Biochemist: The target is an NlpC/P60 domain-containing protein from Moraxellaceae, possibly just one domain of it: MWDAIKYDADKYCCEHFLIDAYKHYTGIDISNKLLTSGFFSASNLRQFVPVIEPSQHTIVLFRDKGKAHVGLWIDGRVLHLEPQGVVWQPLDYIKRDFDRVVFYELSE

The starting design is a 77-residue minibinder: QKYLDSLTLTVDFEKEEEDVDDDGRVYLVILRFEKDGKNYVLVFLQTDDGDSYPASLYNLDTKERTRVEKVKIINNQ

Predicted structure:
Amino acid sequence: MWDAIKYDADKYCCEHFLIDAYKHYTGIDISNKLLTSGFFSASNLRQFVPVIEPSQHTIVLFRDKGKAHVGLWIDGRVLHLEPQGVVWQPLDYIKRDFDRVVFYELSE
Amino acid sequence: QKYLDSLTLTVDFEKEEEDVDDDGRVYLVILRFEKDGKNYVLVFLQTDDGDSYPASLYNLDTKERTRVEKVKIINNQ
């Protein structure tokens, strides 16, 4: 489904893929709600609500000191873009590289 | 899913906070409390200056989830 998607550090990375995947599964374009600075800022977070458990289409935000990564919760796993391509992985595999994981949903 | 414009929390609660921003300016706040014999979890983001964001309220007994636009806490910890 996502075989044509290619990582480009300058032009197309995990947050761009999140926007495209979110629109594919929900029909909702969240690009207006995100800054081009690379991921969720404090002002962008006001547009989302945190949740304690993920469900279908939950946004998964991974943070470590100096780095952040995002993905989309689909059918019990995280759909996200890495340099090698689009992958669909259990949360436990991804979170080993990060200190914090927070789940977000779009506020209506 | 249910919606509330506001929730005023007047009961005692257990509180957890986690810094979710590298600059230490945004906290994930989780409050656990009992009201009317039911167990609840309330989760929201809060900044250092006291600003807060939309919240999720979970009734753990019914599994009902409520979106809360504004949270006010009155209980004297």
């Amino acid at each position: 489904m996502w075989d044509a998607i290619k990582y480009d550090a300058d032009k197309y990375c995990c947050e761009h893929f999140l926007i495209d995947a979110y629109k594919h599964y929900t029909g909702i374009d969240i690009s207006n709600k995100l800054l081009t600075s690379g991921f969720f800022s404090a002002s962008n977070l006001r547009q989302f609500v945190p949740v304690i458990e993920p469900s279908q289409h939950t946004i998964v935000l991974f943070r470590d000191k100096g780095k952040a990564h995002v993905g989309l919760w689909i059918d019990g796993r995280v759909l996200h873009l890495e340099p090698q391509g689009v992958v669909w992985q259990p949360l436990d595999y991804i979170k080993r590289d990060f200190d914090r994981v927070v789940f977000y949903e779009l506020s209506e | 899913q249910k919606y509330l414009d506001s929730l005023t929390l007047t009961v005692d609660f257990e509180k957890e906070e986690e810094d979710v921003d590298d600059d230490g300016r945004v906290y994930l706040v989780i409050l656990r409390f009992e009201k009317d014999g039911k167990n609840y979890v309330l989760v929201f983001l809060q900044t250092d200056d006291g600003d807060s964001y939309p919240a999720s309220l979970y009734n753990l007994d019914t599994k009902e989830r409520t979106r809360v636009e504004k949270v006010k806490i009155i209980n004297n910890q």

Where do they meet?

Structural biologist: Along the target's strand around Val49 and Pro50, the loop from Val51 to Glu53, a helix bearing Leu45 and Arg46, and neighbouring strands carrying Arg63, Arg100 and Tyr104. The binder lays strand side chains across this surface, with charged residues around the rim. All structures here are computed, and every effect comes from a model's rating of the interface rather than a measurement.

Biochemist: Is D22K predicted to undermine what the starting design does well?

Structural biologist: Yes, it undermines it. The binder's loop residue Asp22 grazes target Arg63, whereas lysine finds no steady partner, and binder Asp51 loses its salt bridge to target Arg46. A positive charge may be unwelcome near arginine.

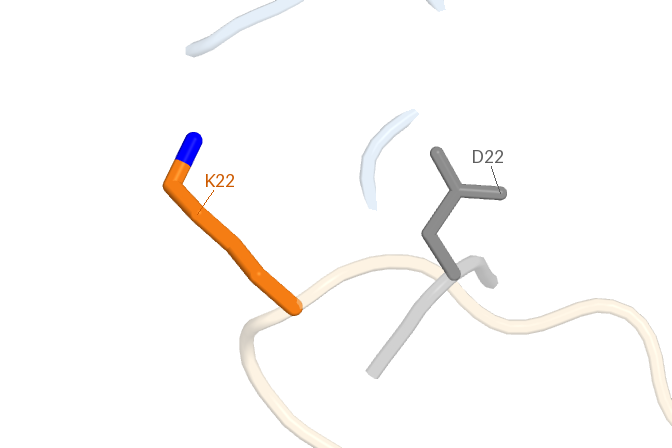
D22K, with the old binder laid onto the new pose and no target residue near enough to draw; close-ups show old side chains gray, new ones orange and target residues blue. Only one of the repeated predictions is pictured each time, with dashes for its possible hydrogen bonds; the discussion ignores those that don't recur across predictions.

Biochemist: Which better describes V20I in the model, a stronger binder or a weaker one?

Structural biologist: Neither; predicted binding is equivalent. This binder loop residue hydrogen-bonds to target Arg63 through its backbone, which isoleucine does equally well. Binder Asp19 adds a backbone bond to target Arg100, but we keep valine.

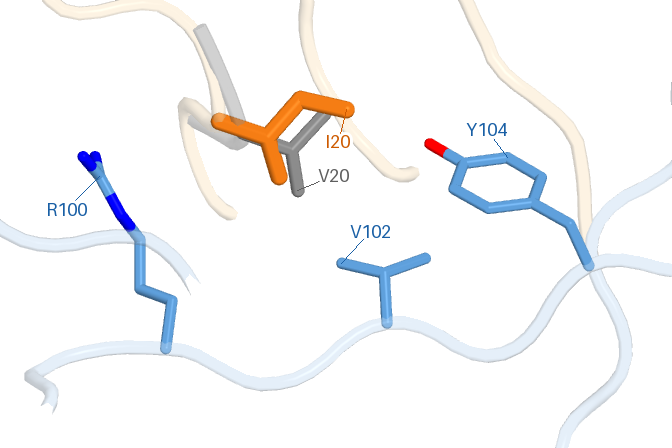
V20I beside target Arg100, Val102 and Tyr104.

Biochemist: I'm deciding whether to order D22E. Should it bind better or worse?

Structural biologist: Worse; predicted binding drops. Glutamate keeps the charge, yet the light touch on target Arg63 and the binder's Asp51 salt bridge both go, as with lysine. So charge alone can't explain this position; aspartate's shortness may suit the loop.

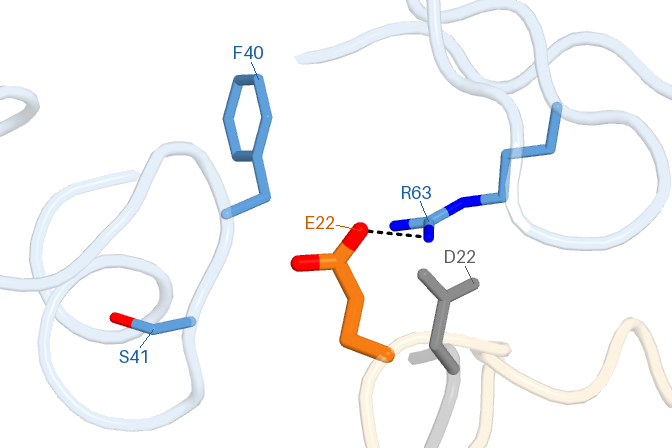
D22E near target Phe40, Ser41 and Arg63, with the old binder laid onto the new pose.

Biochemist: Describe the predicted consequence of D19A/R65Y/R67L.

Structural biologist: Decline. On the binder's strands, Ala19 gains a backbone bond to target Arg100. Tyr65 trades arginine's salt bridge with target Glu105 for packing on Val51 and bonds to the Ile52 and Glu53 backbone, while Leu67 lets go of target Val49. Binder Asp51 and Tyr53 also release target Arg46. The lost charge pairs may matter, but no substitution is isolated.

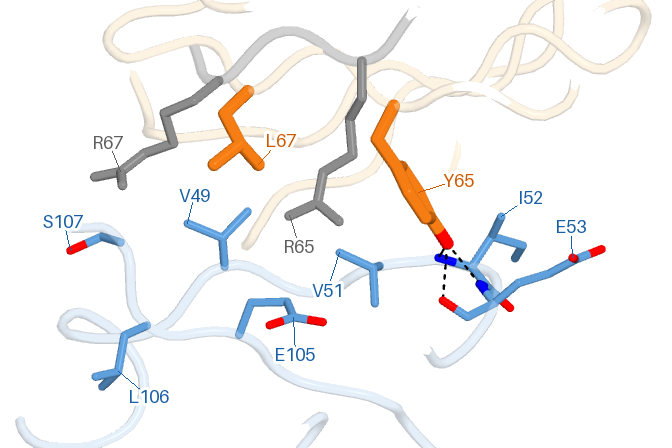
R65Y and R67L near target Val49, Val51, Ile52 and Glu105.

Biochemist: Would E18L/L45E/D51N undermine the modelled interface?

Structural biologist: Yes, severely, and the model can no longer place the binder reliably. Beforehand, binder Glu18 brushes target Arg100, Asp51 pairs with Arg46, and the binder's strand residue Leu45 rests on the target's own Leu45, Pro50 and Tyr104. Burying a charge in that greasy patch is a plausible culprit, though the three changes can't be separated.

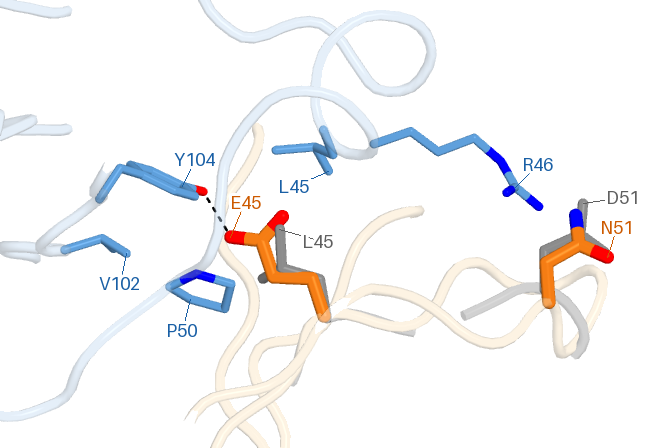
L45E and D51N with target Leu45, Arg46, Pro50 and Tyr104.

Biochemist: Is L60V expected to be stronger or weaker than the starting design?

Structural biologist: Stronger, and it becomes the best design so far. Neither residue at this binder loop position holds a steady target contact, so the effect is presumably indirect. Binder Tyr58 gives up its bond to the target's Ile52 backbone and packs on Glu53, whose backbone now bonds to binder Arg65.

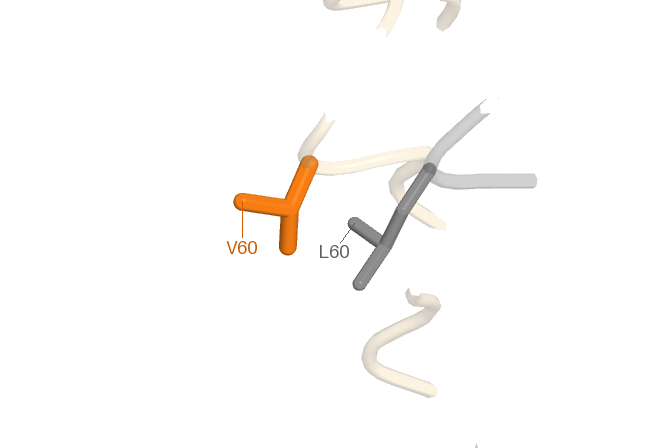
L60V, with no target residue near enough to draw.

Biochemist: Suppose I order L28T/V43F/S56V on that background. Better or worse?

Structural biologist: Far worse in the prediction, with no trustworthy pose. All three binder strand positions normally meet target Pro50: Leu28 and Val43 pack against it, and Ser56 bonds to its backbone. Added polarity, added bulk or the missing hydroxyl could each be responsible.

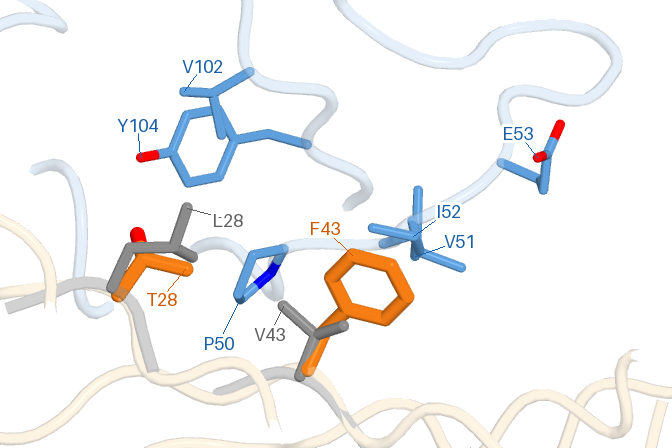
V43F and L28T around target Pro50, Ile52 and Val102, with the variant laid onto the earlier design's pose.

Biochemist: A verdict on the computed effect of L28I?

Structural biologist: Decline, and a large one. Isoleucine lies against target Pro50 and Val102 just as leucine does, so the contacts don't explain it.

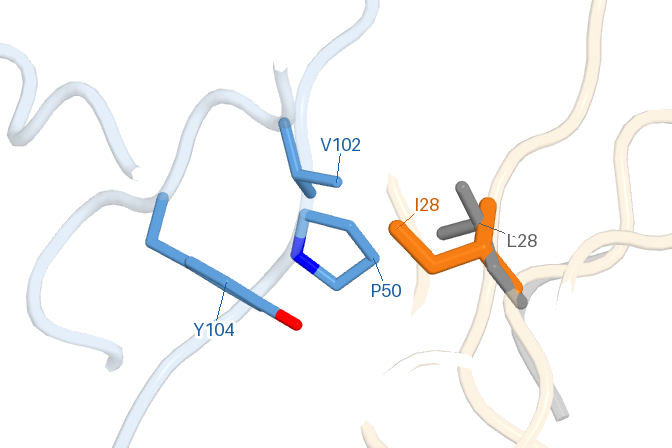
L28I against target Pro50, Val102 and Tyr104.

Biochemist: Does L45Y undermine the best design so far, according to the model?

Structural biologist: It does. Tyrosine keeps leucine's packing on target Leu45, Pro50 and Tyr104, and even hydrogen-bonds to Tyr104. Perhaps that bond doesn't repay the cost of taking a hydroxyl out of water into a nonpolar patch.

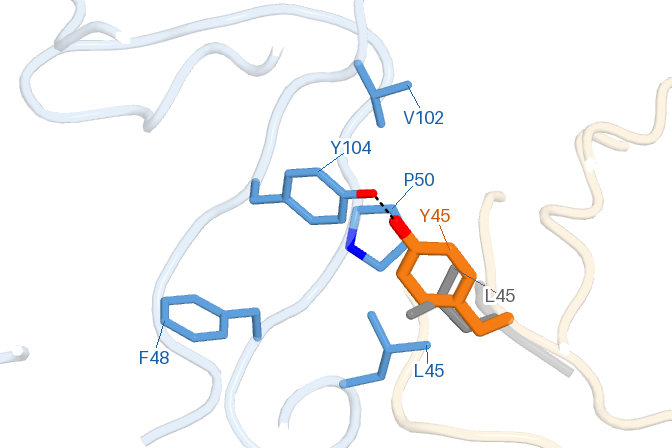
L45Y among target Leu45, Phe48, Pro50 and Tyr104.

Biochemist: Which describes F44R/L45T/S56W, a stronger or weaker predicted binder?

Structural biologist: A much weaker one, with no dependable placement on the target. Binder Phe44 only skims target Pro50, so its replacement may act through the fold. Threonine offers less nonpolar surface at position 45, and tryptophan removes Ser56's hydroxyl. Any could contribute.

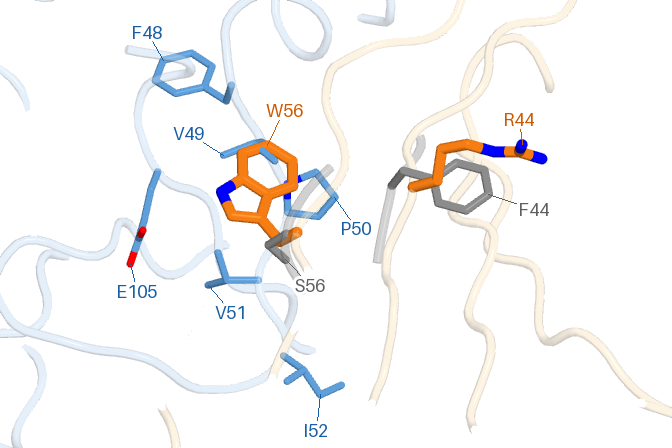
S56W and F44R near target Val49, Pro50 and Val51, with the variant laid onto the earlier design's pose.

Biochemist: If I order S56W alone, should I expect better or worse binding?

Structural biologist: Worse; predicted binding drops sharply. Serine bonds to the target's Pro50 backbone and nestles against Val51, whereas tryptophan only leans on Val49. Binder Tyr58 and Arg65 lose target Glu53 too, suggesting the large ring pushes this edge of the sheet away.

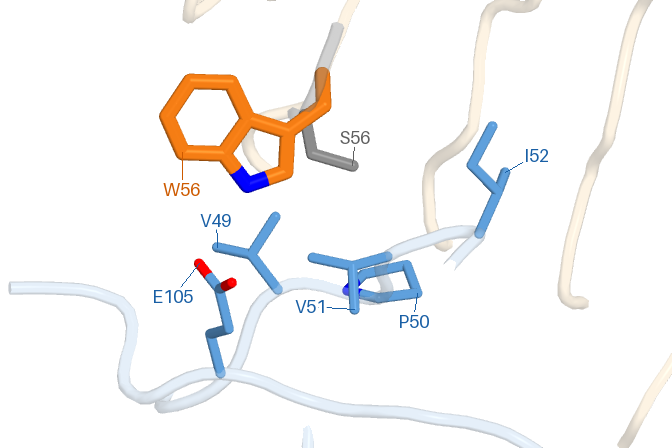
S56W beside target Val49, Pro50 and Val51.

Biochemist: What is predicted for L28Q/V41L/L45I?

Structural biologist: Decline. On the binder's strands, Leu41 still meets target Ile52 and Ile45 keeps leucine's partners, but polar Gln28 retains only Val102, losing Pro50. The binder's hold on target Val51 and Glu53 also slips. Poorer cover of Pro50 may contribute, though blame can't be assigned.

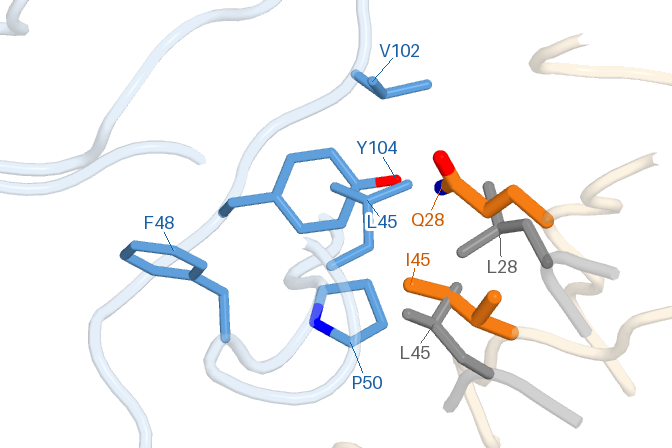
L45I and L28Q near target Leu45, Pro50, Val102 and Tyr104.

Biochemist: Is V43A predicted to undermine the best design so far?

Structural biologist: No, it builds on it, and we carry it forward with L60V. Alanine on this binder strand still touches target Pro50 and Ile52. With the partners unchanged the reason is uncertain, but a smaller side chain may let the sheet settle more comfortably.

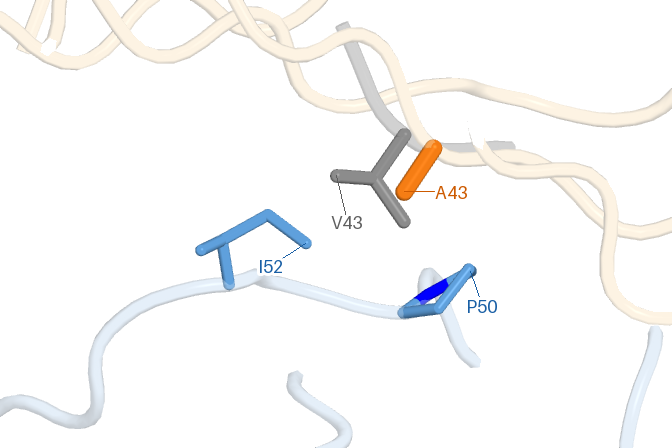
V43A facing target Pro50 and Ile52.

Biochemist: Does L28I/L45F/E69H come out stronger or weaker in the model?

Structural biologist: Stronger, so all three join the best design so far. Binder Phe45 keeps leucine's partners and adds target Phe40, Phe48 and Val49. Ile28 stays on target Pro50 and Val102, and His69, in a loop, just reaches target Glu108. The wider aromatic packing is an attractive explanation, but it isn't isolated. Notice that L28I, costly alone earlier, is tolerated in this setting.

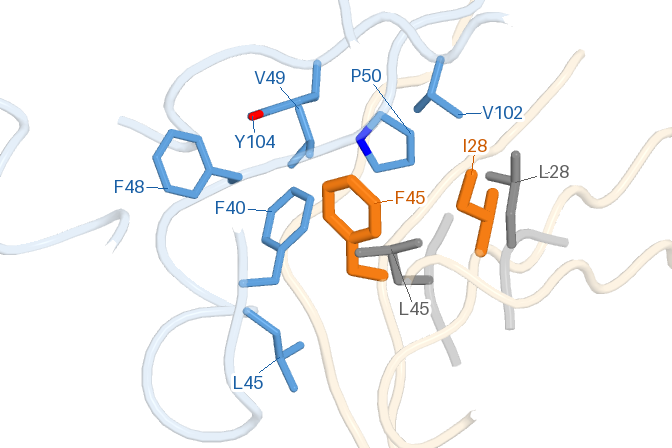
L45F and L28I among target Phe40, Leu45, Phe48, Pro50, Val102 and Tyr104.

Biochemist: I'm considering an order for E18D. Better or worse?

Structural biologist: Neither; predicted binding is about the same. On this binder strand, glutamate hardly reaches target Arg100, while aspartate packs against it and forms a salt bridge. Exposed charge pairs often yield little because water competes for them. Glu18 stays.

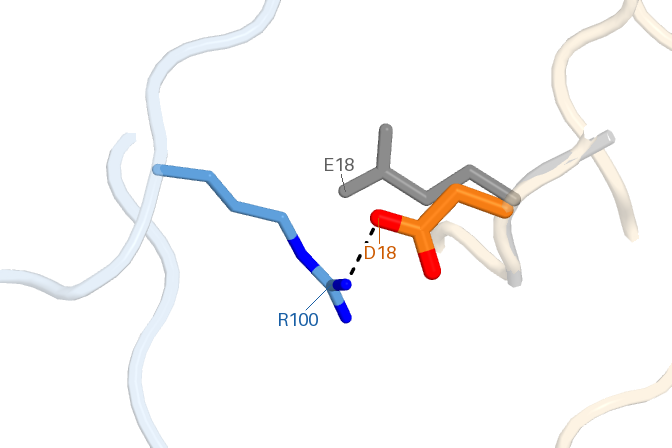
E18D next to target Arg100.

Biochemist: Give me a verdict on the modelled effect of F45V.

Structural biologist: Decline, a steep one. Valine still reaches target Leu45 and Pro50 but abandons Phe40, Phe48, Val49 and Tyr104. This single substitution shows that the ring matters here, probably by filling a broad hydrophobic patch that valine can't span.

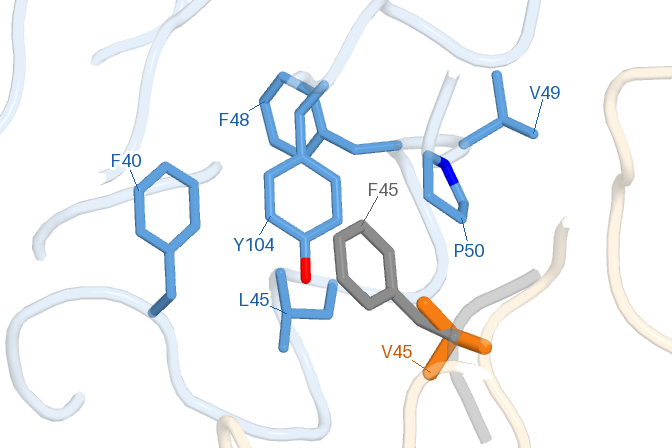
F45V with target Phe40, Leu45, Phe48, Val49, Pro50 and Tyr104.

Biochemist: Would Y58P undermine the predicted binding?

Structural biologist: Yes, badly; no reliable pose emerges. Binder Tyr58 sits in a strand and rests on target Glu53. Proline removes both that ring and a backbone hydrogen-bond donor, so it may distort the sheet itself.

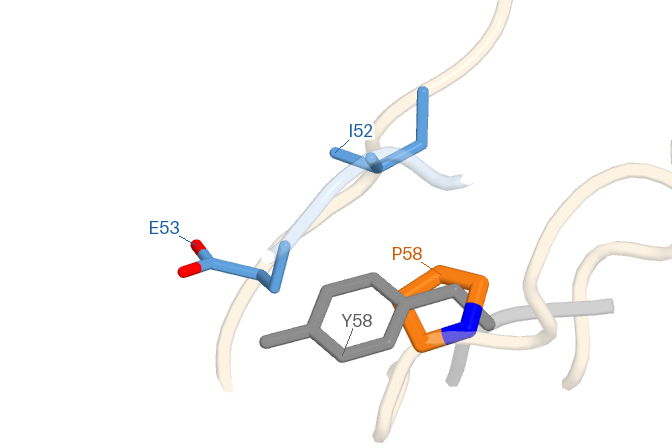
Y58P near target Ile52 and Glu53, with the variant laid onto the earlier design's pose.

Biochemist: And S56L, a stronger or weaker binder by prediction?

Structural biologist: A far weaker one. Leucine packs on target Val49 and Val51 but forfeits the bond to Pro50's backbone, and binder Phe45 loses target Phe40. As with tryptophan, extra bulk seems a poor exchange for a small hydrogen-bonding side chain.

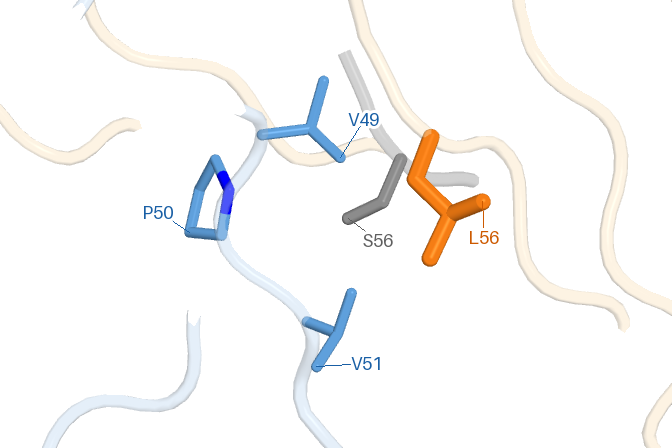
S56L against target Val49, Pro50 and Val51.

Biochemist: Which design is best overall?

Structural biologist: The one carrying L28I/V43A/L45F/L60V/E69H, predicted to bind far better than the start, with a confidently modelled interface: QKYLDSLTLTVDFEKEEEDVDDDGRVYIVILRFEKDGKNYVLAFFQTDDGDSYPASLYNVDTKERTRVHKVKIINNQ

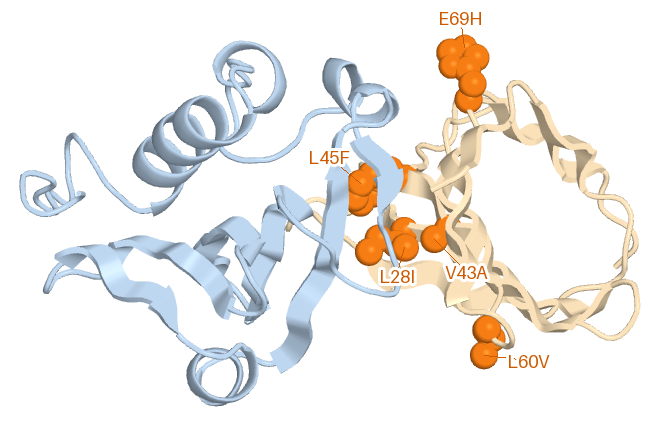
The final complex, with the target pale blue, the binder pale orange and side chains that differ from the start as orange spheres.

Biochemist: So what does this target want from a binder?

Structural biologist: The predictions favor a fitted hydrophobic centre around target Pro50. Binder position 45 does well with phenylalanine, spanning target Phe40 to Tyr104, and position 43 with a small alanine. Val41 covers target Ile52, while position 28 takes leucine or isoleucine depending on the surrounding design. Beside these, the models favor Ser56 bonding to the target's Pro50 backbone and Tyr58 resting on Glu53.

At the rim, the best model pairs binder Asp22 with target Arg63, and binder Arg65 and Arg67 with target Glu105. Valine is preferred to leucine at binder position 60, despite making no steady contact.

The predictions argue against bulk at 56, proline at 58, lysine or glutamate at 22, and a small or polar side chain at 45, tyrosine included. They also show that an added hydrogen bond or salt bridge need not improve a design.